# Fitting an antibody Fv to a Macrococcus DUF1801 protein

This site poses a problem of mixed chemistry: aromatic and aliphatic side chains that favor burial lie among acidic groups that need water or a polar partner. The target is a DUF1801 domain-containing protein from Macrococcus, possibly a single domain of it. All structures and binding effects here are plausible predictions, and none has been measured.

Target sequence: MNQETVYMDEFVSKLCDDKRTQFQQLYQLFKETSGYEGVLWGPSMVGFGEYHYEIDEKFEGDAPLVAFAIKKNKISLYLAPDNDERDVLLKSLGKHTVGKTCVYINQIEDIDTEVLKALIKSTMQYLKKKYQKT

Starting Fv: VH: QVQLQQSGAELVKPGASVKLSCTPSGFTGTNPKIQWVKQRPEQGLEWIGRIALRDGRTKYDPKFQGKATITADTSSNTAYLQLSSLTSEDTAVYYCASPHEQIKFSGALPYWGQGTTVTVSS VL: DIEMTQSPSSLGVSVGEKVTMSCKSSQNPPNFLNYDQTYAWYQQKPGQSPKLLIYWASTRLSGVPDRFTGTGSGTDFTLTISSVKAEDLAVYYCQQRYGVRLTFGAGTKLELK

Structure prediction before any mutation:
Amino acid sequence: MNQETVYMDEFVSKLCDDKRTQFQQLYQLFKETSGYEGVLWGPSMVGFGEYHYEIDEKFEGDAPLVAFAIKKNKISLYLAPDNDERDVLLKSLGKHTVGKTCVYINQIEDIDTEVLKALIKSTMQYLKKKYQKT
Amino acid sequence: QVQLQQSGAELVKPGASVKLSCTPSGFTGTNPKIQWVKQRPEQGLEWIGRIALRDGRTKYDPKFQGKATITADTSSNTAYLQLSSLTSEDTAVYYCASPHEQIKFSGALPYWGQGTTVTVSS
Amino acid sequence: DIEMTQSPSSLGVSVGEKVTMSCKSSQNPPNFLNYDQTYAWYQQKPGQSPKLLIYWASTRLSGVPDRFTGTGSGTDFTLTISSVKAEDLAVYYCQQRYGVRLTFGAGTKLELK
């Protein structure tokens, strides 16, 4: 058993068949587009890449560059909400709703995956520029 | 197999300093965060601080600022805890511990070293 | 300044008994990007390092028996052992993460009556 993937493998083994298919498609799309392996950032949240943030002297932490979570009735996409390009690209994504921090879709089949790839790339470029100065 | 190997027991005099080491093996992470935890005899666990090995970024509990200095040597993949101006209150077991790369945000520590006992003579 | 209040400090039990212990934090962790799963539970036996049982408040680490259940959210958390075995006699610690900082509870010692 691969120690690097043991938590992910266990998580995937507990998914029901229809959710596992959606997971595998999203995982591959995010992995190929971002260039990172996915890791768990919460009970259902898979994140790709990492950046460090500092809110103030007492609160700092790490966050994924992009992420998704397969929920009971929807899929949450974590695509930085303060990225101006996001709202433009979302107009072409397909069926979705927007919450405070996430973009929500019902299933992959409802969206244009080429637009999702563009959203992932845009989000990563935005966050790298904002937090990972070169 | 993931392990955290800690340096051996220390018997030291009041006023001295001591430097403890923690060497991870079997980890495959991008920026492991090594935590240091103090446990006085028959007492609970106290978080001292942590270091992110790749960038050297540290954070301390305010109680340990001035007492503890956490450093790392990236070439040897080793974290260090230096304790200064030792008193009897510093007699404790000191653990290093680490999260798993795949369970980020939890703060949970599945990996613990065996502990290093520091005894300040009295 | 984060304080973790863990209760009871000790608890006498018989084998087969159901046990509940609680942990309360003085501060609700910030919900940065909705990552609000910051609690863990540990078991420590004499002379041993702590052993992780529960992470993300309610997720059992692989290999931990299903008689151990973590529940709670916000600042109030519990650990339940549905039917205590002799091997469960230990001190139990809760832990909260607040950003990069960790805070442990004072512990609950579980011992035989």
């Amino acid at each position: 058993m691969n120690q690097e993937t043991v938590y992910m493998d266990e998580f995937v083994s507990k998914l029901c068949d229809d959710k596992r298919t959606q997971f595998q498609q999203l995982y591959q799309l995010f992995k190929e587009t971002s260039g990172y392996e996915g890791v768990l950032w919460g009970p259902s949240m898979v994140g790709f890449g990492e950046y460090h943030y500092e809110i103030d002297e007492k609160f700092e932490g790490d966050a994924p560059l992009v992420a998704f979570a397969i929920k009971k009735n929807k899929i949450s996409l974590y695509l930085a909400p303060d990225n101006d390009e996001r709202d433009v690209l979302l107009k072409s994504l397909g069926k979705h709703t927007v919450g405070k921090t996430c973009v929500y879709i019902n299933q992959i089949e409802d969206i244009d995956t080429e637009v999702l790839k563009a959203l992932i790339k845009s989000t990563m470029q935005y966050l790298k520029k904002k937090y990972q100065k070169t | 197999q993931v392990q955290l190997q800690q340096s051996g027991a220390e018997l030291v005099k009041p006023g001295a300093s001591v430097k403890l080491s923690c060497t991870p093996s079997g980890f495959t992470g991008t920026n492991p965060k090594i935590q240091w935890v103090k446990q006085r005899p028959e007492q609970g666990l106290e978080w001292i601080g942590r270091i992110a090995l790749r960038d050297g970024r540290t954070k301390y509990d305010p109680k340990f600022q001035g007492k503890a200095t956490i450093t790392a040597d990236t070439s040897s993949n080793t974290a260090y805890l230096q304790l200064s101006s030792l008193t009897s209150e510093d007699t404790a077991v000191y653990y290093c511990a680490s999260p798993h790369e795949q369970i980020k945000f939890s703060g949970a520590l599945p990996y613990w070293g065996q502990g290093t006992t520091v005894t300040v003579s009295s | 300044d984060i304080e973790m209040t863990q209760s009871p400090s000790s608890l006498g039990v018989s084998v087969g008994e159901k046990v509940t212990m609680s942990c309360k934090s003085s501060q609700n962790p910030p919900n940065f990007l909705n990552y609000d799963q910051t609690y863990a539970w540990y078991q420590q036996k004499p002379g041993q390092s702590p052993k992780l049982l529960i992470y993300w408040a309610s997720t059992r680490l692989s290999g931990v028996p299903d008689r151990f259940t973590g529940t709670g959210s916000g600042t109030d958390f519990t650990l339940t052992i549905s039917s205590v075995k002799a091997e469960d006699l230990a001190v139990y610690y809760c832990q909260q993460r607040y950003g990069v900082r960790l805070t442990f509870g004072a512990g609950t010692k579980l011992e035989l009556k």

Binder residues carry HC or LC for the heavy or light chain, and unprefixed residues belong to the target. Numbering is sequential along each chain. Each variant is built on, and compared with, the best design so far, called the incumbent.

## CDR-H3 beside Tyr7

The first variant has leucine in place of HC Ile103, which rests against the target's Tyr7. It outperforms the starting design in silico and becomes the incumbent. Leucine keeps Tyr7 and also reaches Leu40, although neighboring HC Lys104 loses its backbone hydrogen bond to that residue. Moving the branch one carbon outward probably fits this hydrophobic patch better.

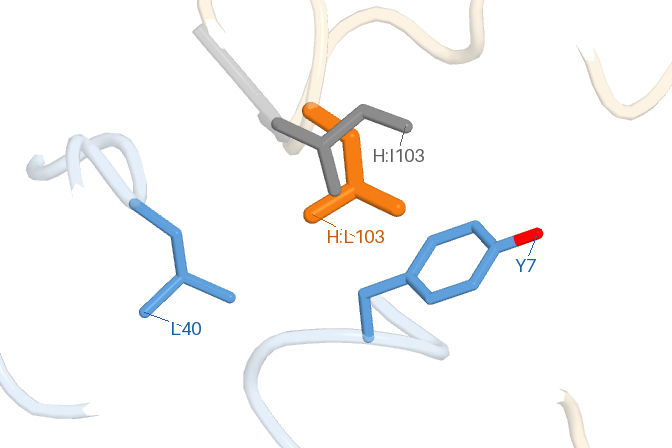
Leucine in place of HC Ile103 near Tyr7 and Leu40, with the old side chain gray, the new one orange and target residues blue. In every panel, a dashed line is a polar contact in that particular model; some don't hold up in repeat predictions, and the text doesn't count them.

Next comes lysine in place of HC Leu103, the residue now spanning Tyr7 and Leu40. Predicted affinity falls, so leucine stays. Lysine touches only Tyr7, the pose shifts, and HC His100 loses Gln3 and Tyr7. A flexible, charged side chain seems a poor match for this nonpolar surface.

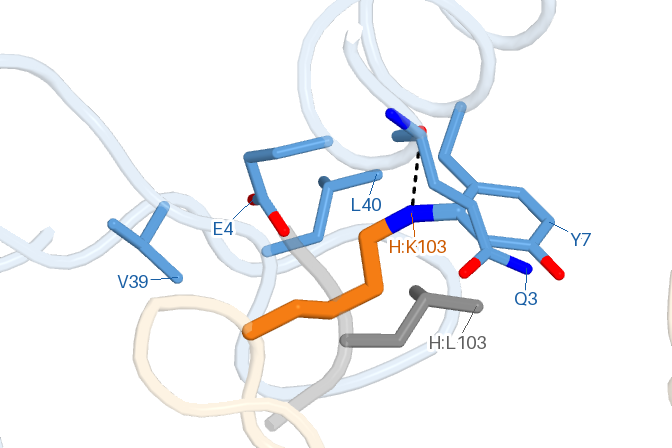
Lysine in place of HC Leu103, with Gln3, Glu4, Tyr7, Val39 and Leu40.

## The rim and the Trp41 face

One variant combines glycine in place of LC Asn34, which grazes Tyr78, with asparagine in place of LC Leu61, which lies against Tyr7. It ranks better, and both replacements carry forward. Glycine makes no lasting contact, while asparagine stays against Tyr7 and adds a hydrogen bond to it. That bond may help, but the two effects cannot be separated.

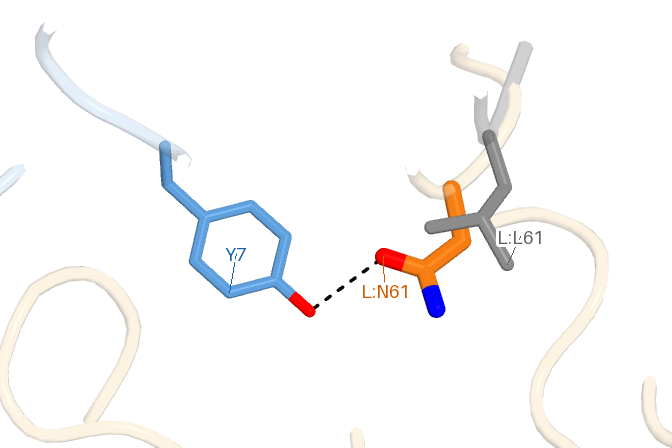
Asparagine in place of LC Leu61, beside Tyr7.

Aspartate in place of HC Phe105 is paired with leucine in place of LC Phe32. The HC ring covers Val39, Trp41, Glu50 and Asp62, and the LC ring meets Tyr53, Ile55 and Ala63. The pair underperforms in silico and is dropped. Aspartate retains only Trp41 and brings like charge near Asp62, while leucine loses Ala63. Reduced coverage and repulsion could both contribute.

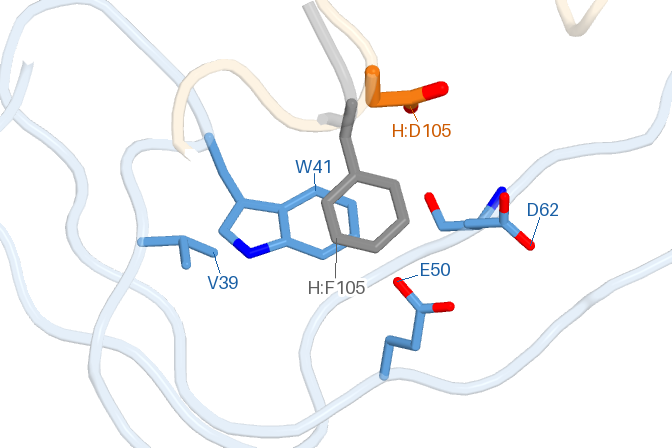
Aspartate in place of HC Phe105, with Val39, Trp41, Glu50 and Asp62.

Tyrosine in place of HC Arg57, which lies against His52 and hydrogen-bonds to it, comes with valine in place of HC Pro110, which only brushes Tyr7. Predicted affinity rises, and both join the incumbent. Tyrosine remains against His52 without the hydrogen bond in this model, valine is just as peripheral as proline, and HC Lys33 loses its salt bridge to Asp62. The contacts do not explain the gain.

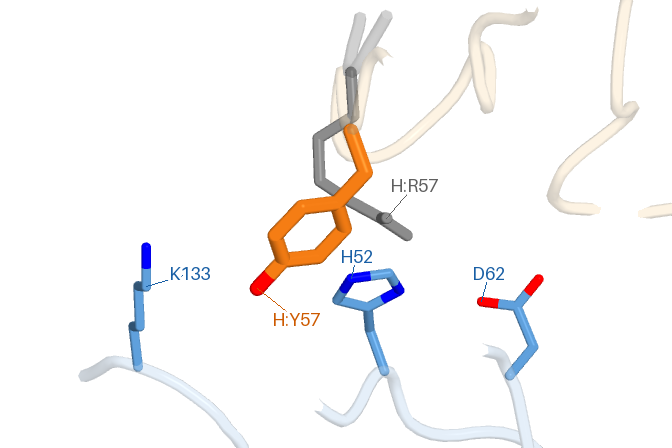
Tyrosine in place of HC Arg57, with His52 and Asp62.

Another variant puts proline in place of HC Lys104, which touches Val39 and forms a salt bridge with Glu50. The ranking is essentially unchanged, and lysine is retained. Proline keeps Val39 but gives up the bridge. That ion pair may be worth little, perhaps because its attraction is offset by the cost of shedding water.

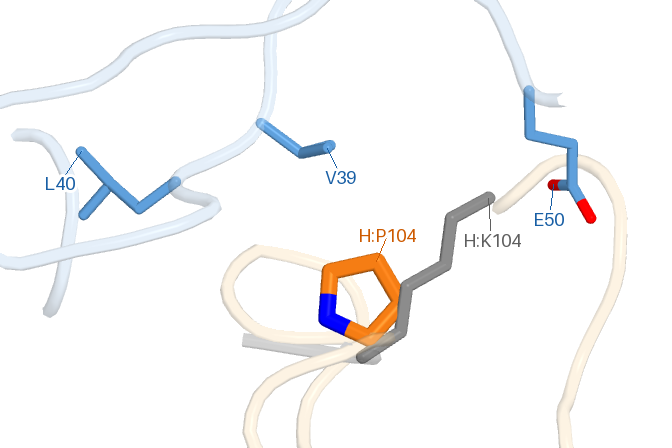
Proline in place of HC Lys104, with Val39, Leu40 and Glu50.

Serine goes in place of LC Asp36, which hydrogen-bonds to Tyr53 and touches Phe59. This variant ranks better and takes over as incumbent. Serine has no steady contact with the target, so no new interaction accounts for the result. Removing a carboxylate from beside an acid-rich surface may be the benefit.

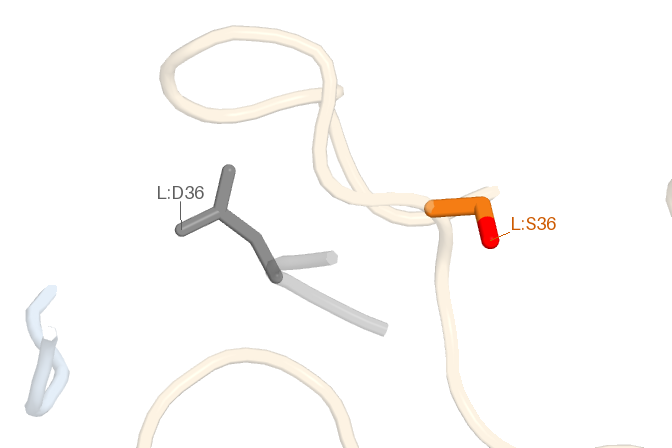
Serine in place of LC Asp36, with the old binder laid onto the new pose and no target residue close enough to draw.

With serine in place of HC Thr28, which rests against Glu4, predicted affinity holds level and the incumbent stands. Serine only skims Glu4, suggesting that the threonine methyl adds little at this edge.

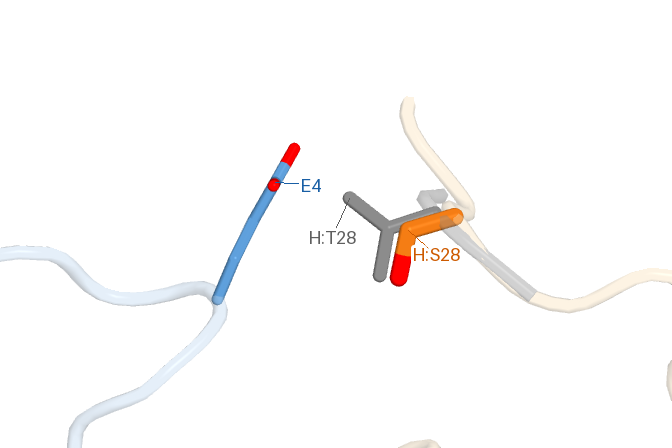
Serine in place of HC Thr28, beside Glu4.

Asparagine is then tried in place of HC Phe105, whose ring now contacts Val39, Trp41, Glu50, Asp62, Ala63 and Pro64. The variant ranks far worse and is discarded. Asparagine keeps Trp41 and hydrogen-bonds to the Asp62 backbone, but the other contacts vanish, as does the salt bridge from HC Arg50 to Asp62. Since this replacement is neutral and made alone, the position appears to need broad nonpolar coverage, beyond simply avoiding negative charge.

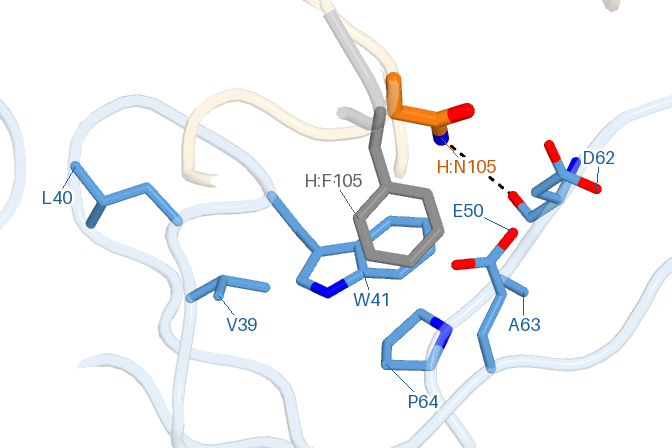
Asparagine in place of HC Phe105, with Val39, Trp41, Glu50, Asp62, Ala63 and Pro64.

## The strands from Tyr51 to Ala63

The next variant carries tryptophan in place of LC Phe32, which sits against Tyr51, Tyr53, Ile55 and Ala63. It performs on a par with the incumbent, so phenylalanine remains. Tryptophan keeps Tyr53 and Ile55, hydrogen-bonds to Tyr51 and loses Ala63. The patch apparently accommodates a larger ring without rewarding it.

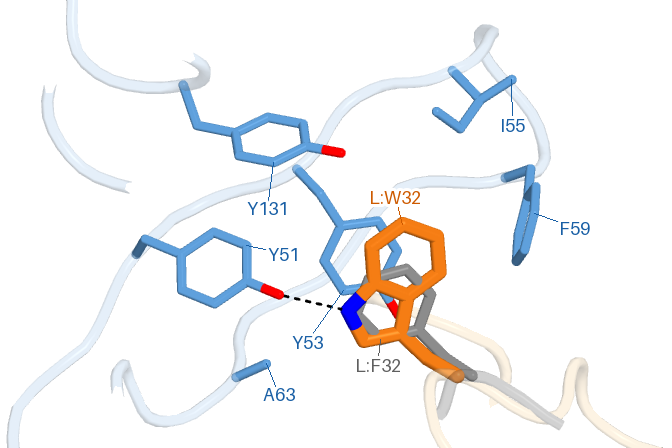
Tryptophan in place of LC Phe32, with Tyr51, Tyr53, Ile55 and Ala63.

In CDR-L3, threonine in place of LC Gly99 accompanies tyrosine in place of LC Val100. Glycine lightly touches Tyr53 and Phe59 through Gly61, while valine lies against Glu60 and Gly61 and shares a backbone hydrogen bond with Glu60. Predicted affinity falls, and neither is kept.

Threonine grazes Lys58 and Glu60. Tyrosine gains hydrogen bonds to His52 and Asp62, but the backbone bond disappears, along with the salt bridges from HC Lys33 to Glu50 and HC Arg50 to Asp62. HC Tyr57 also stops resting on His52. The added bulk may displace existing partners, though neither replacement is tested alone.

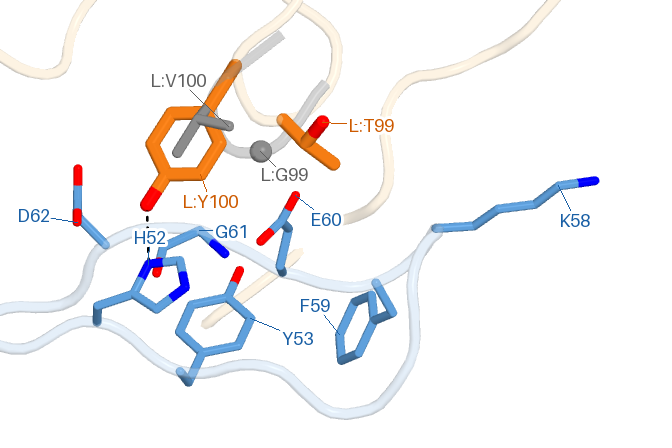
Tyrosine in place of LC Val100 and threonine in place of LC Gly99, with His52, Lys58, Glu60, Gly61 and Asp62.

## CDR-H3 along Leu40

Tyrosine in place of HC Gln102 is combined with histidine in place of HC Lys104, the partner of Val39 and Glu50. The glutamine nestles against Thr5, Tyr7 and Met8, hydrogen-bonds to the backbone of the latter two, and pairs its own backbone with Leu40. This variant underperforms by a wide margin in silico and is set aside.

Tyrosine merely brushes Leu40 and Trp41, and histidine touches Val39 and Trp41 without the salt bridge. Because proline at HC 104 lost that bridge at no evident cost, the missing glutamine network is the likelier cause, although histidine may contribute.

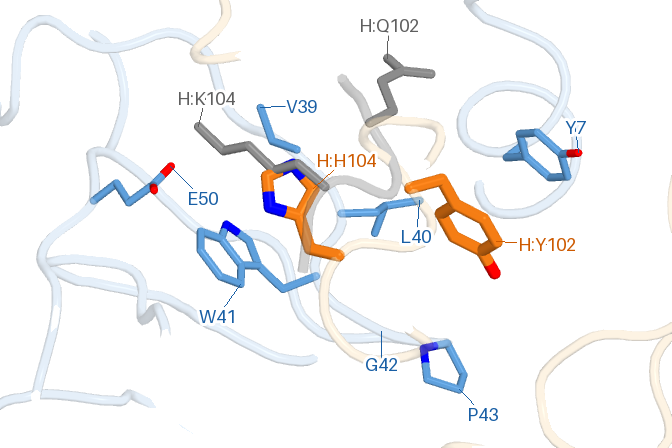
Tyrosine in place of HC Gln102 and histidine in place of HC Lys104, with Tyr7, Val39, Leu40, Trp41 and Glu50.

## CDR-L1 and CDR-L2

Leucine goes in place of LC Pro30, which rests on Phe59. Predicted affinity falls sharply, and proline stays. Leucine finds no stable contact, HC Phe105 loses Ala63 and Pro64, and LC Val100 loses its backbone bond to Glu60. Proline's rigid ring probably shapes the loop in a way that supports contacts elsewhere.

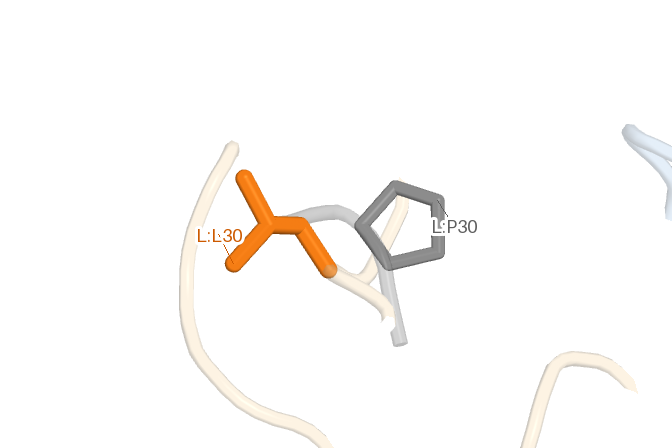
Leucine in place of LC Pro30, with the old binder laid onto the new pose and no target residue near enough to show.

A further variant has leucine in place of LC Tyr35, which covers Trp41 and Met45, and histidine in place of LC Asn61, the hydrogen-bonding partner of Tyr7. It ranks worse, leaving the incumbent as it is. Histidine preserves the Tyr7 interactions. Leucine keeps Met45 but trades Trp41 for Ala63 and Pro64, which HC Phe105 loses. That rearrangement points tentatively to the leucine.

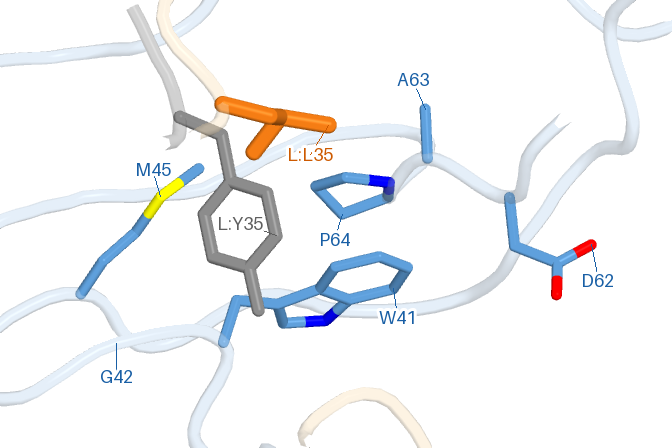
Leucine in place of LC Tyr35, with Trp41, Met45, Ala63 and Pro64.

Methionine is placed at both LC Phe32, on the patch around Tyr53, and LC Leu33, which touches Trp41. The pair underperforms in silico and is not adopted. LC Met32 keeps Tyr53 and Ile55 but loses Tyr51 and Ala63, while LC Met33 leaves Trp41 for Pro64 and Tyr78. Flexible chains may fit these surfaces less snugly, and either could be responsible.

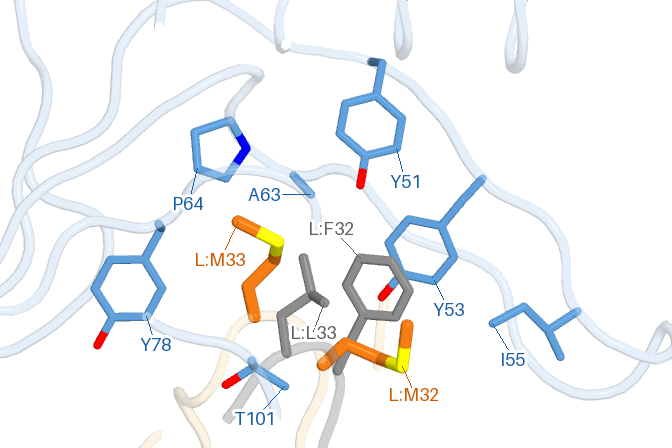
Methionine in place of LC Phe32 and LC Leu33, with Tyr51, Tyr53, Ile55, Pro64 and Tyr78.

## The patch between Tyr7 and Leu40

Aspartate is tried in place of HC Leu103, which still contacts Tyr7 and Leu40. The variant ranks far worse, and leucine is kept. The pose shifts, and a backbone hydrogen bond to Leu40 replaces both nonpolar contacts. Together with the lysine result, this suggests that the patch disfavors charge of either sign.

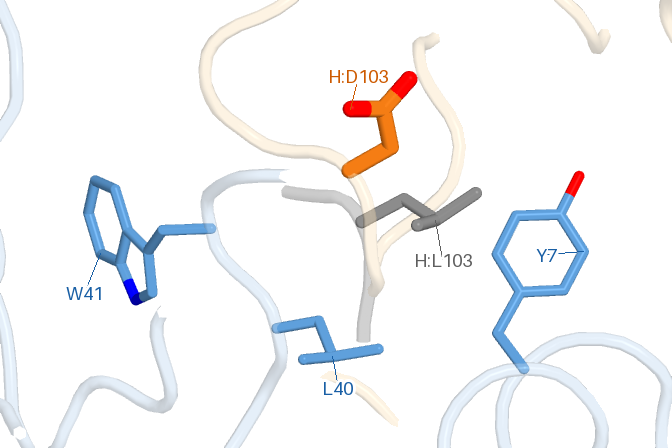
Aspartate in place of HC Leu103, with Tyr7, Leu40 and Trp41.

## What the target wants

The best design carries HC Tyr57, Leu103 and Val110 with LC Gly34, Ser36 and Asn61. It ranks far better than the start, and its interface is predicted with confidence.

Final Fv: VH: QVQLQQSGAELVKPGASVKLSCTPSGFTGTNPKIQWVKQRPEQGLEWIGRIALRDGYTKYDPKFQGKATITADTSSNTAYLQLSSLTSEDTAVYYCASPHEQLKFSGALVYWGQGTTVTVSS VL: DIEMTQSPSSLGVSVGEKVTMSCKSSQNPPNFLGYSQTYAWYQQKPGQSPKLLIYWASTRNSGVPDRFTGTGSGTDFTLTISSVKAEDLAVYYCQQRYGVRLTFGAGTKLELK

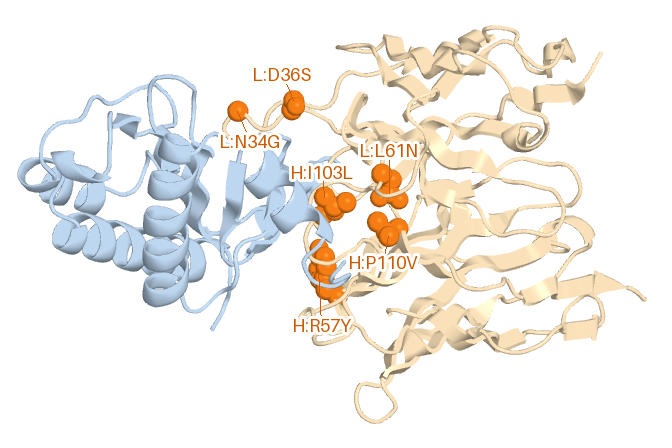
The final complex, with the target pale blue, the binder pale orange and side chains that differ from the start as orange spheres.

The predictions favor leucine at HC 103 against Tyr7 and Leu40, a broad aromatic ring at HC 105 over the Trp41 face, and proline at LC 30 beside Phe59. LC 32 accepts phenylalanine or tryptophan. Evidence from paired replacements also supports glutamine at HC 102 for its bonds to the target backbone, a hydrogen-bonding group at LC 61, tyrosine at LC 35 and compact residues at LC 99 and 100. HC 28 and HC 104 show some tolerance.

The models disfavor charge at HC 103, small polar groups at HC 105, and aspartate relative to serine at LC 36. They also suggest avoiding new hydrogen bonds that come at the cost of nonpolar coverage or of a neighbor's contacts.